User: What surface does this nanobody cover on its target, a CdiI immunity protein domain-containing protein from Pseudomonas?

Target: MNKDYPKLQQFLSGYFNQDWVDEYSNADEVIANYLSEAPAETIELTKLELAKLIFANLPEPQLQNLLFLEIGCGYYYPHKWPSGTLWLNHIFRKLDKHSPNITK

Starting nanobody: DVQLQESGGGLVQAGGSLRLSCAASGSGAFDYVAGWWRQAPGKEREFVARIDNGRNTKLADSVKGRFTISIDSAENTLALQMNRLKPEDTAVYYCFAFVDIFYWGQGTQVTVSS

Backbone model:
Amino acid sequence: MNKDYPKLQQFLSGYFNQDWVDEYSNADEVIANYLSEAPAETIELTKLELAKLIFANLPEPQLQNLLFLEIGCGYYYPHKWPSGTLWLNHIFRKLDKHSPNITK
Amino acid sequence: DVQLQESGGGLVQAGGSLRLSCAASGSGAFDYVAGWWRQAPGKEREFVARIDNGRNTKLADSVKGRFTISIDSAENTLALQMNRLKPEDTAVYYCFAFVDIFYWGQGTQVTVSS
Repeated sequence: MNKDYPKLQQFLSGYFNQDWVDEYSNADEVIANYLSEAPAETIELTKLELAKLIFANLPEPQLQNLLFLEIGCGYYYPHKWPSGTLWLNHIFRKLDKHSPNITK
Repeated sequence: DVQLQESGGGLVQAGGSLRLSCAASGSGAFDYVAGWWRQAPGKEREFVARIDNGRNTKLADSVKGRFTISIDSAENTLALQMNRLKPEDTAVYYCFAFVDIFYWGQGTQVTVSS
């Protein structure tokens, strides 16, 4: 349905499917598994689409309609996050920090 | 929180150059992820360029070879050098920085006349 965010939709609807709680203890584990499985090119496109959606600055009701009804994300982020925008920023940080940084 | 302020926009003939600048309130705003988006009339906003960790750059295909993104440490500003401008580059240009969340400015108009 939503043609503006195809890579983000593949991530959110595929990894946060209706049964995700059977495989993962929390949402950050889902994000980590996506990072371990997805090609780097796909992750970069998802990050770009995340930034595009955040920059659209949708009011919370419209953002929830997009994420839950149009994209089909199966994670009810309002349980832990004050807004969808804050949760999307958190996802971006997680995806961006996966870059192959040489750490201590 | 972080406030971003663009400058350097204006009217330029096709083939010309412009340099956009973005100043941030407080130091360190450009240390992680920073860059530029643009929005042409009647179009969706689109990515232009970013710089990660002050060194790793990525540009949109449409501007590669013509635009350069940089951080000016002496001025504490993010810059976008735009060369060989085309009418298709006409847009409002927004700088952004990701610190704890995305921040962006109100934009600066670039108009390229043929």

Expert: It covers a mostly helical patch. Numbering each chain sequentially, without an antibody scheme, the target presents nonpolar Leu48, Ala51, Ile54, Phe55 and Phe92, bordered by charged Glu44, Lys47, Lys52, Arg93 and Asp96. The binder meets them with its framework and CDR loops. All structures here are models, and every binding outcome is predicted from them, not measured.

User: What does D52R do in CDR2?

Expert: Predicted binding is much stronger, and this candidate becomes the current lead. The binder's Asp52 sits near the target's Asp96, an acid beside an acid. Removing that repulsion probably outweighs the costs: Arg52 lies near the target's positive Lys47, and the binder's Arg50 loses its salt bridge to target Glu44, though it also moves away from Lys47.

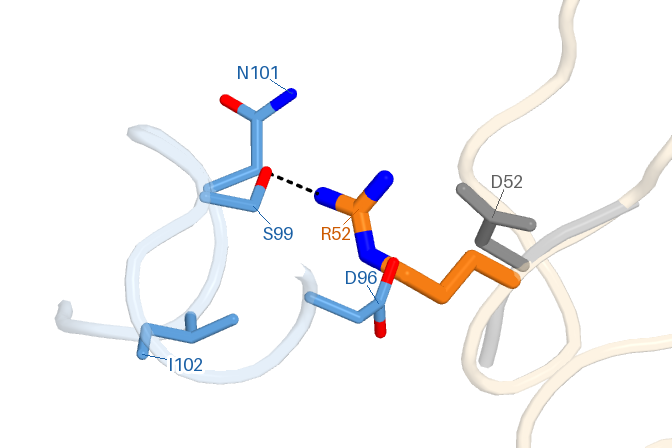
D52R is shown with the old side chain in gray, the new one in orange, and target residues Asp96, Ser99, Asn101 and Ile102 in blue. Here and below, any dashes link polar atoms that lie close in one sampled model; the description keeps to bonds found in a majority of the models.

User: And R55G, in the same loop?

Expert: It comes out ahead in the prediction and is carried forward. Neither arginine nor glycine here keeps a steady contact with the target, but the binder's Tyr32 gains a hydrogen bond to the backbone of target Asp96. The effect may be indirect, since glycine allows a loop more backbone conformations.

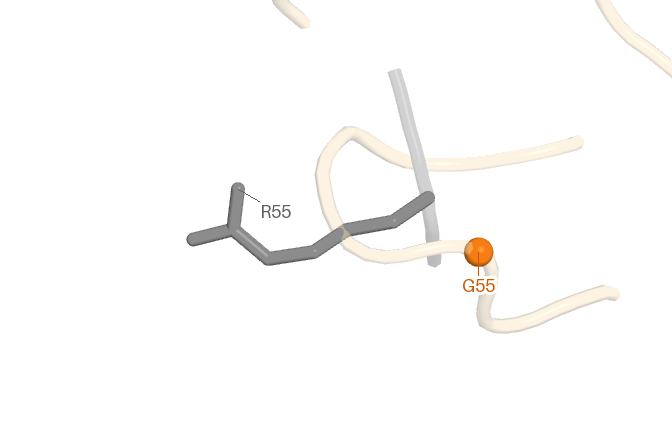
R55G is shown, with no target residue near enough to draw.

User: How does D100V fare in CDR3?

Expert: Computed binding goes down, so Asp100 stays. The binder's aspartate makes a backbone hydrogen bond to target Arg93 and rests against target Ile102, while valine only grazes the target's Asn89 and Arg93. The binder's Val99 takes up a backbone bond to Arg93, and Tyr32 loses its bond to the Asp96 backbone. An acid may suit the neighborhood of Arg93 better than a branched, nonpolar side chain.

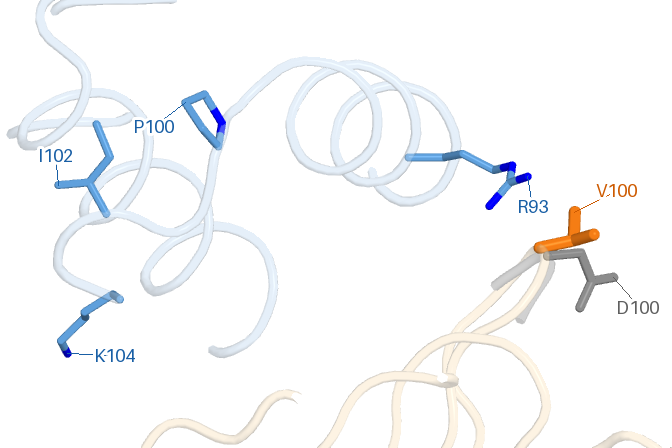
D100V is shown with target Arg93, Pro100, Ile102 and Lys104.

User: What about Y32F in CDR1?

Expert: That is a large predicted loss. The binder's Tyr32 hydrogen-bonds to the side chain and backbone of target Asp96, and lies against Asp96 and target His98. Phenylalanine lacks only the hydroxyl, yet keeps no lasting contact, which suggests that hydrogen bonding holds the ring in place.

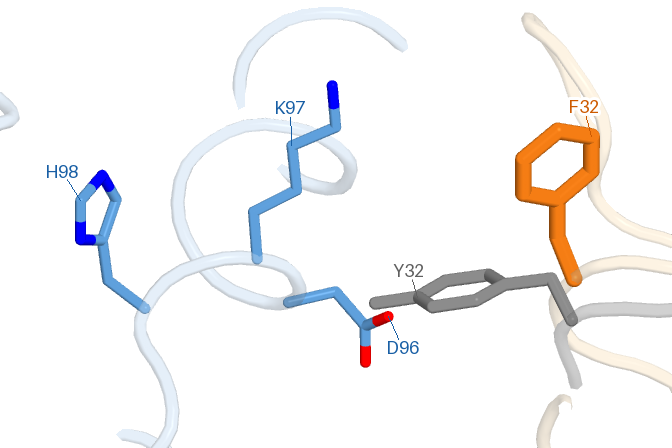
Y32F is shown with target Asp96, Lys97 and His98.

User: What happens with F102W in CDR3?

Expert: The candidate comes out far behind in the prediction. The binder's Phe102 nestles against the target's Ala51, Ile54 and Phe92, with a backbone hydrogen bond to Asn89. With tryptophan, the complex cannot be modeled reliably, so there are no new contacts to read. The larger ring may not fit this nonpolar site.

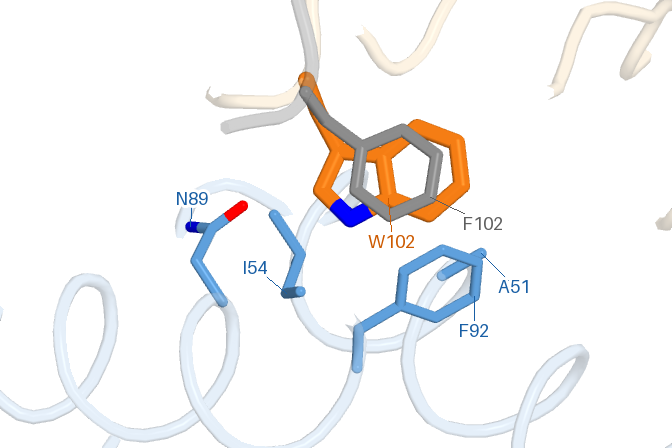
F102W is shown with target Ala51, Ile54, Asn89 and Phe92.

User: How does Y32S compare with the current lead?

Expert: Predicted binding is weaker. Serine has a hydroxyl, but it only brushes target Asp96, without tyrosine's hydrogen bonds or its packing against Asp96 and His98. It is probably too short to put that hydroxyl where it is useful.

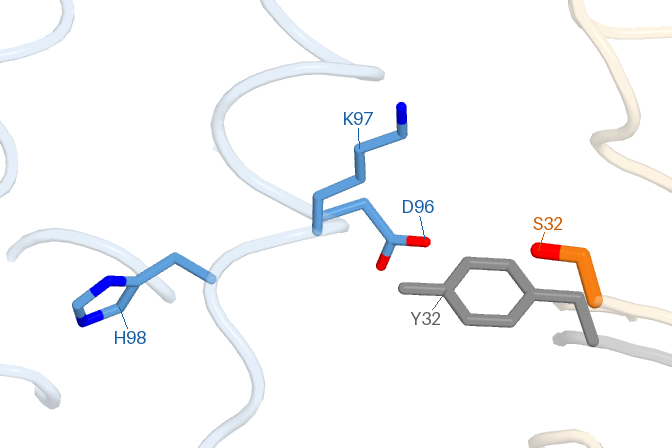
Y32S is shown with target Asp96, Lys97 and His98.

User: And F102H?

Expert: It is computed to be strongly unfavorable, and the binder finds no dependable placement. Histidine is smaller and more polar than phenylalanine, and likely a poor partner for the target's Ala51, Ile54 and Phe92. Excess bulk alone cannot explain this position's sensitivity.

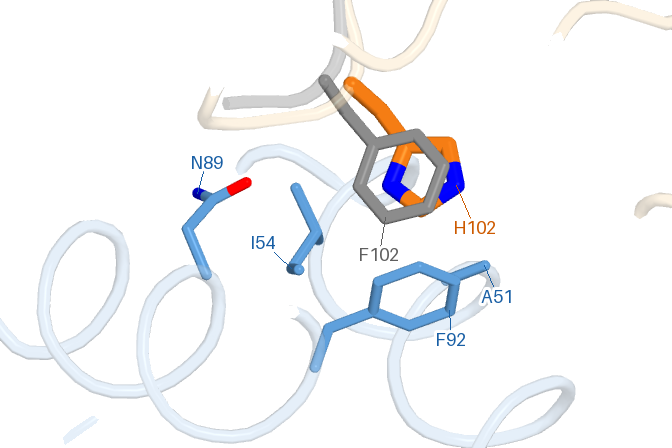
F102H is laid onto the earlier design's pose, with target Ala51, Ile54, Asn89 and Phe92.

User: What does Y32W give?

Expert: A predicted loss. Tryptophan hydrogen-bonds to the target's Asp96 and Ser99 and lies against its Arg93, Ser99, Pro100 and Ile102. However, the binder shifts on the target, tyrosine's contacts with His98 and the Asp96 backbone disappear, and the binder's Asp100 loses its backbone bond to Arg93. The new contacts seem to come at the expense of the existing fit.

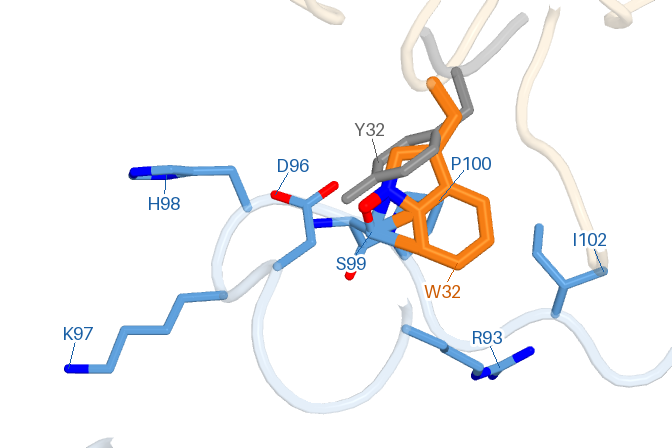
Y32W is shown with target Arg93, Asp96, Lys97, His98, Ser99, Pro100 and Ile102.

User: What about V99P in CDR3?

Expert: Computed binding goes up, and the current lead now carries D52R, R55G and V99P. The contacts don't explain it: the binder's Val99 has a backbone hydrogen bond to target His98, proline has no steady contact, and Tyr32 loses its bond to the Asp96 backbone. Proline restricts the backbone, so it might hold CDR3 in a useful shape.

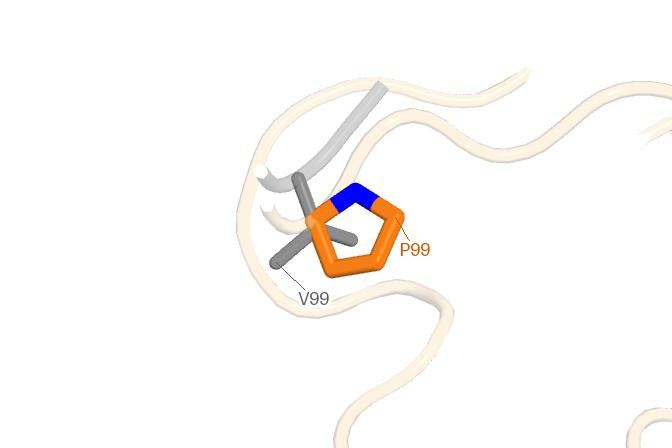
V99P is shown, with no target residue within drawing range.

User: How does F102W fare with Pro99 in place?

Expert: Predicted binding is again much weaker. In the current lead, Phe102 still sits against target Ala51, Ile54 and Phe92 and bonds through its backbone to Asn89, while tryptophan yields no trustworthy arrangement. The nearby proline does not appear to help accommodate it.

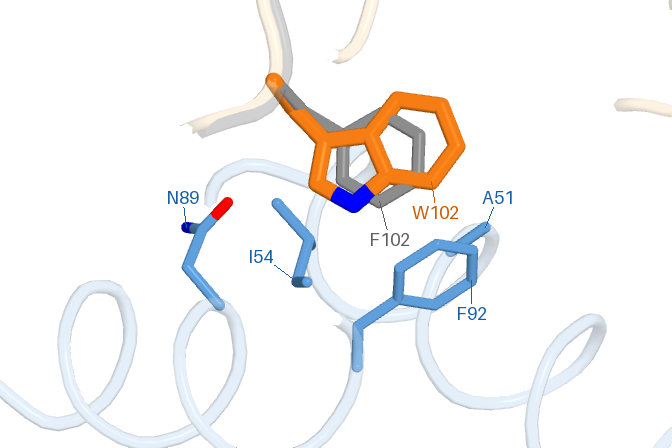
F102W is shown with the target's Ala51, Ile54, Asn89 and Phe92.

User: What does K58Y do in CDR2?

Expert: Computed binding is about the same, so Lys58 stays. The binder's lysine forms a salt bridge with target Glu44, whereas tyrosine leans on the target's Thr103 and Lys104. The new packing may roughly replace the lost charge pair.

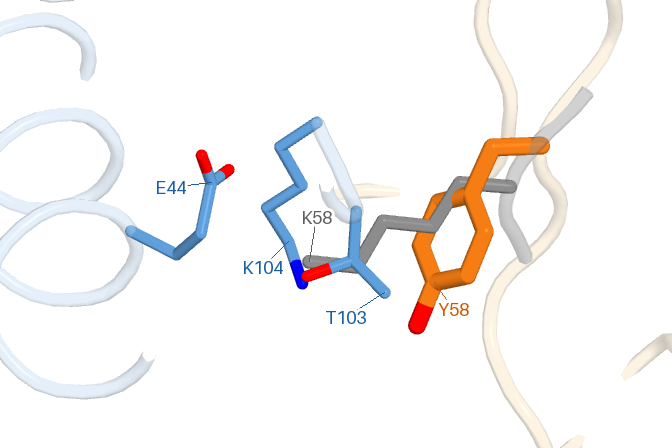
K58Y is shown with target Glu44, Thr103 and Lys104.

User: And R50N, also in CDR2?

Expert: The candidate comes out level in the prediction and is not kept. In the current lead, the binder's Arg50 only skims target Asn101, and asparagine makes no persistent contact. There is apparently little to lose by shortening this side chain and removing its charge.

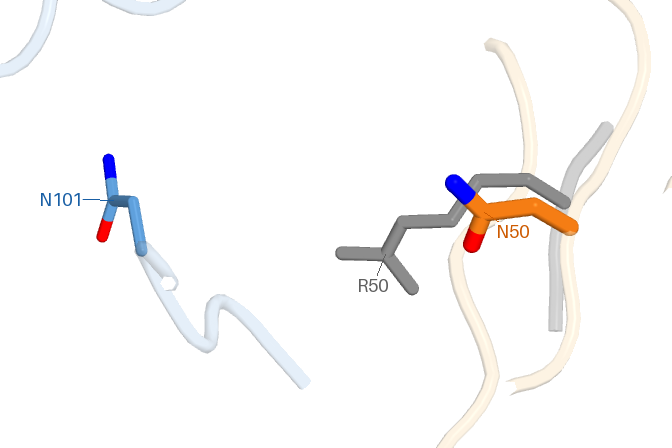
R50N is shown with target Asn101.

User: How about F98E in CDR3?

Expert: Computed binding goes down sharply. The binder's Phe98 lies against the target's Phe92 and Arg93, and with glutamate the model settles on no reliable complex. An acid could in principle pair with Arg93, but it gives up the flat ring and would bring a charge beside nonpolar Phe92, which is probably costly.

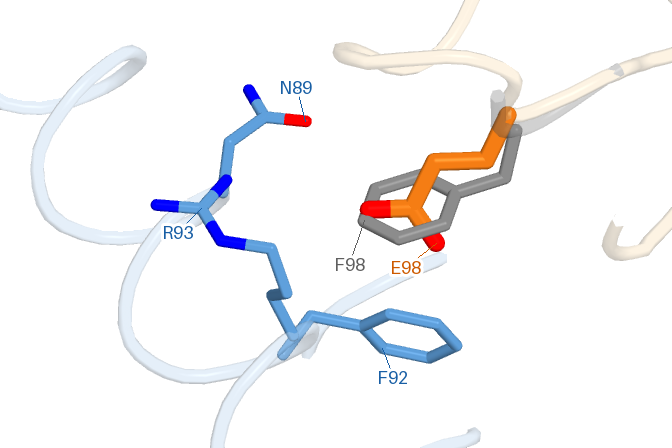
F98E is laid onto the earlier design's pose, with target Asn89, Phe92 and Arg93.

User: What comes of R52H?

Expert: Predicted binding is essentially unchanged, and Arg52 stays. In the current lead, that arginine forms a salt bridge with target Asp96 while sitting near the like-charged Lys47. Histidine hydrogen-bonds to Asp96 and rests against it and target Pro100.

Elsewhere, the binder's Tyr32 gains a bond to the backbone of target Lys97, Arg50 returns to target Glu44 and Lys47, and Trp37 loses contact with target Phe55. Since histidine does about as well as arginine, the earlier predicted gain may owe more to replacing the acid with a partner for Asp96 than to arginine specifically.

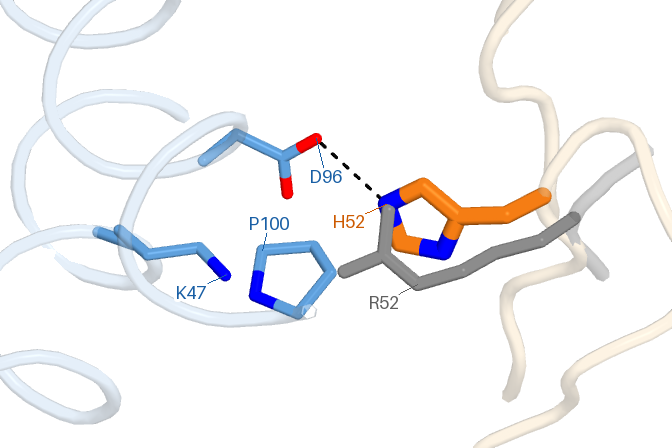
R52H is shown with target Lys47, Asp96 and Pro100.

User: And R50Y?

Expert: This edit is computed to be unfavorable. Tyrosine hydrogen-bonds to and rests on target Glu44, where arginine has only a glancing contact with Asn101, but the binder's Trp37 comes off target Phe55. That contact also disappears with R52H at no net predicted cost, so it is an incomplete explanation. As asparagine is tolerated here, the rigid ring may be the difficulty.

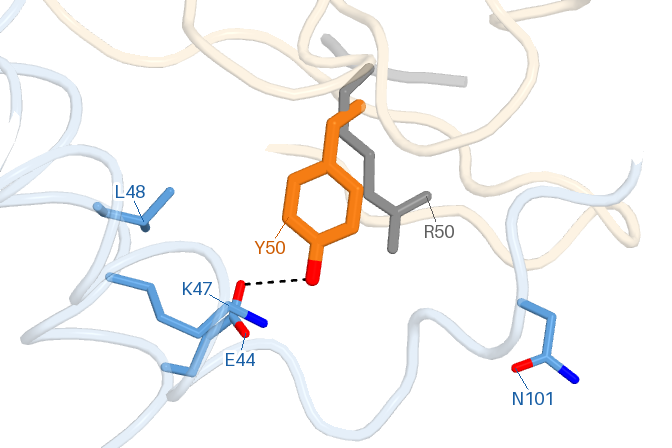
R50Y is shown with target Glu44, Lys47, Leu48 and Asn101.

User: What does Y32M do?

Expert: It falls far behind in the prediction. The binder's Tyr32 hydrogen-bonds to and lies against target Asp96, while methionine holds no steady contact. Like phenylalanine, it has no side-chain hydrogen bond donor. Serine and tryptophan have one and lose less, which points to a preference for a donor at tyrosine's reach.

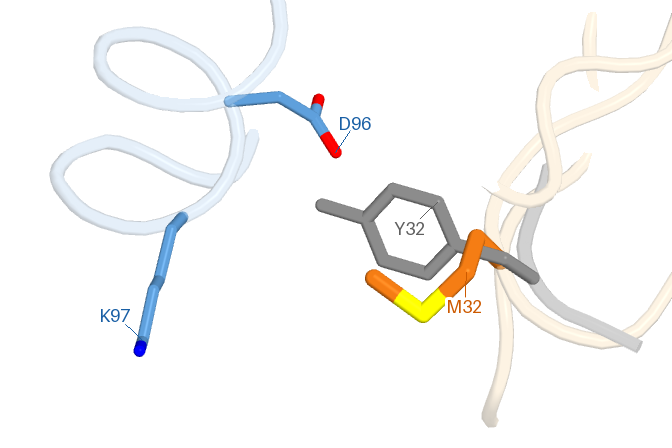
Y32M is shown with target Asp96 and Lys97.

User: And F102M?

Expert: The result is a large predicted loss, with no credible placement of the binder. Methionine is nonpolar, but flexible and without a ring. Together with tryptophan and histidine, it suggests that the site formed by target Ala51, Ile54 and Phe92 selects for phenylalanine's shape as well as its hydrophobicity.

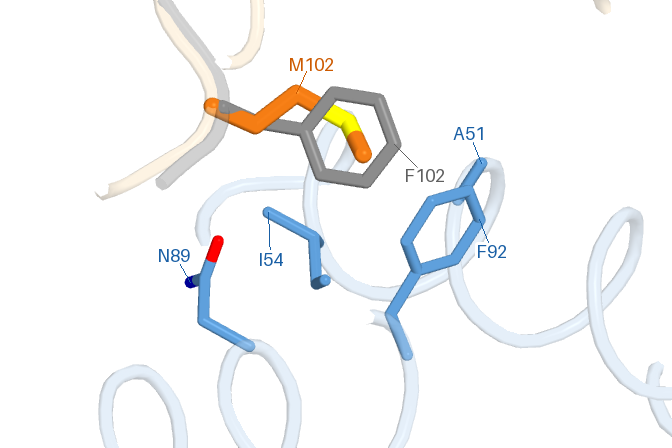
F102M is laid onto the earlier design's pose, with target Ala51, Ile54, Asn89 and Phe92.

User: Which design is best overall, and what does this target want from a binder?

Expert: The best carries D52R, R55G and V99P. Its predicted binding is much stronger than the starting design's, and its interface is modeled with confidence.

Final nanobody: DVQLQESGGGLVQAGGSLRLSCAASGSGAFDYVAGWWRQAPGKEREFVARIRNGGNTKLADSVKGRFTISIDSAENTLALQMNRLKPEDTAVYYCFAFPDIFYWGQGTQVTVSS

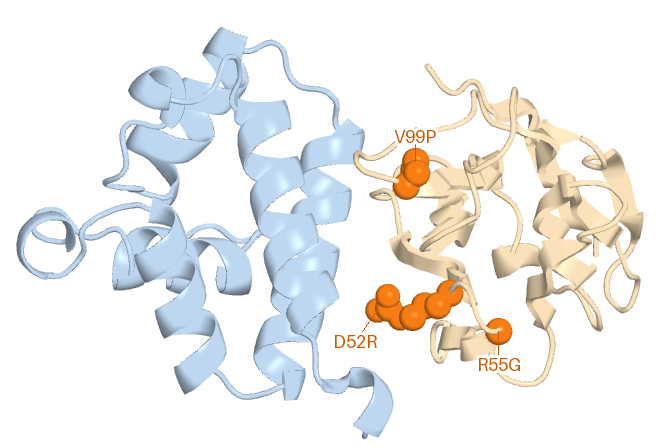
The whole final complex is shown with the target in pale blue, the binder in pale orange, and side chains that differ from the start as orange spheres.

The predictions favor phenylalanine at binder position 102, against target Ala51, Ile54 and Phe92, and at 98, against Phe92 and Arg93. Around target Asp96, they favor tyrosine at binder position 32 and arginine or histidine at 52. They also prefer the binder's Asp100 to valine beside target Arg93, and favor Gly55 and Pro99, which probably act through loop shape.

In the framework, the binder's Trp37, Arg45, Tyr94 and Trp104 gather around target Phe55, its Phe47 meets Leu48, and its Glu44 pairs with target Lys52, though no edit tests these. Binder position 58 accepts lysine or tyrosine, and 50 accepts arginine or asparagine.

The predictions argue against an acid at binder position 52 or 98, tyrosine at 50, and replacing Tyr32 or Phe102, even with a close chemical relative.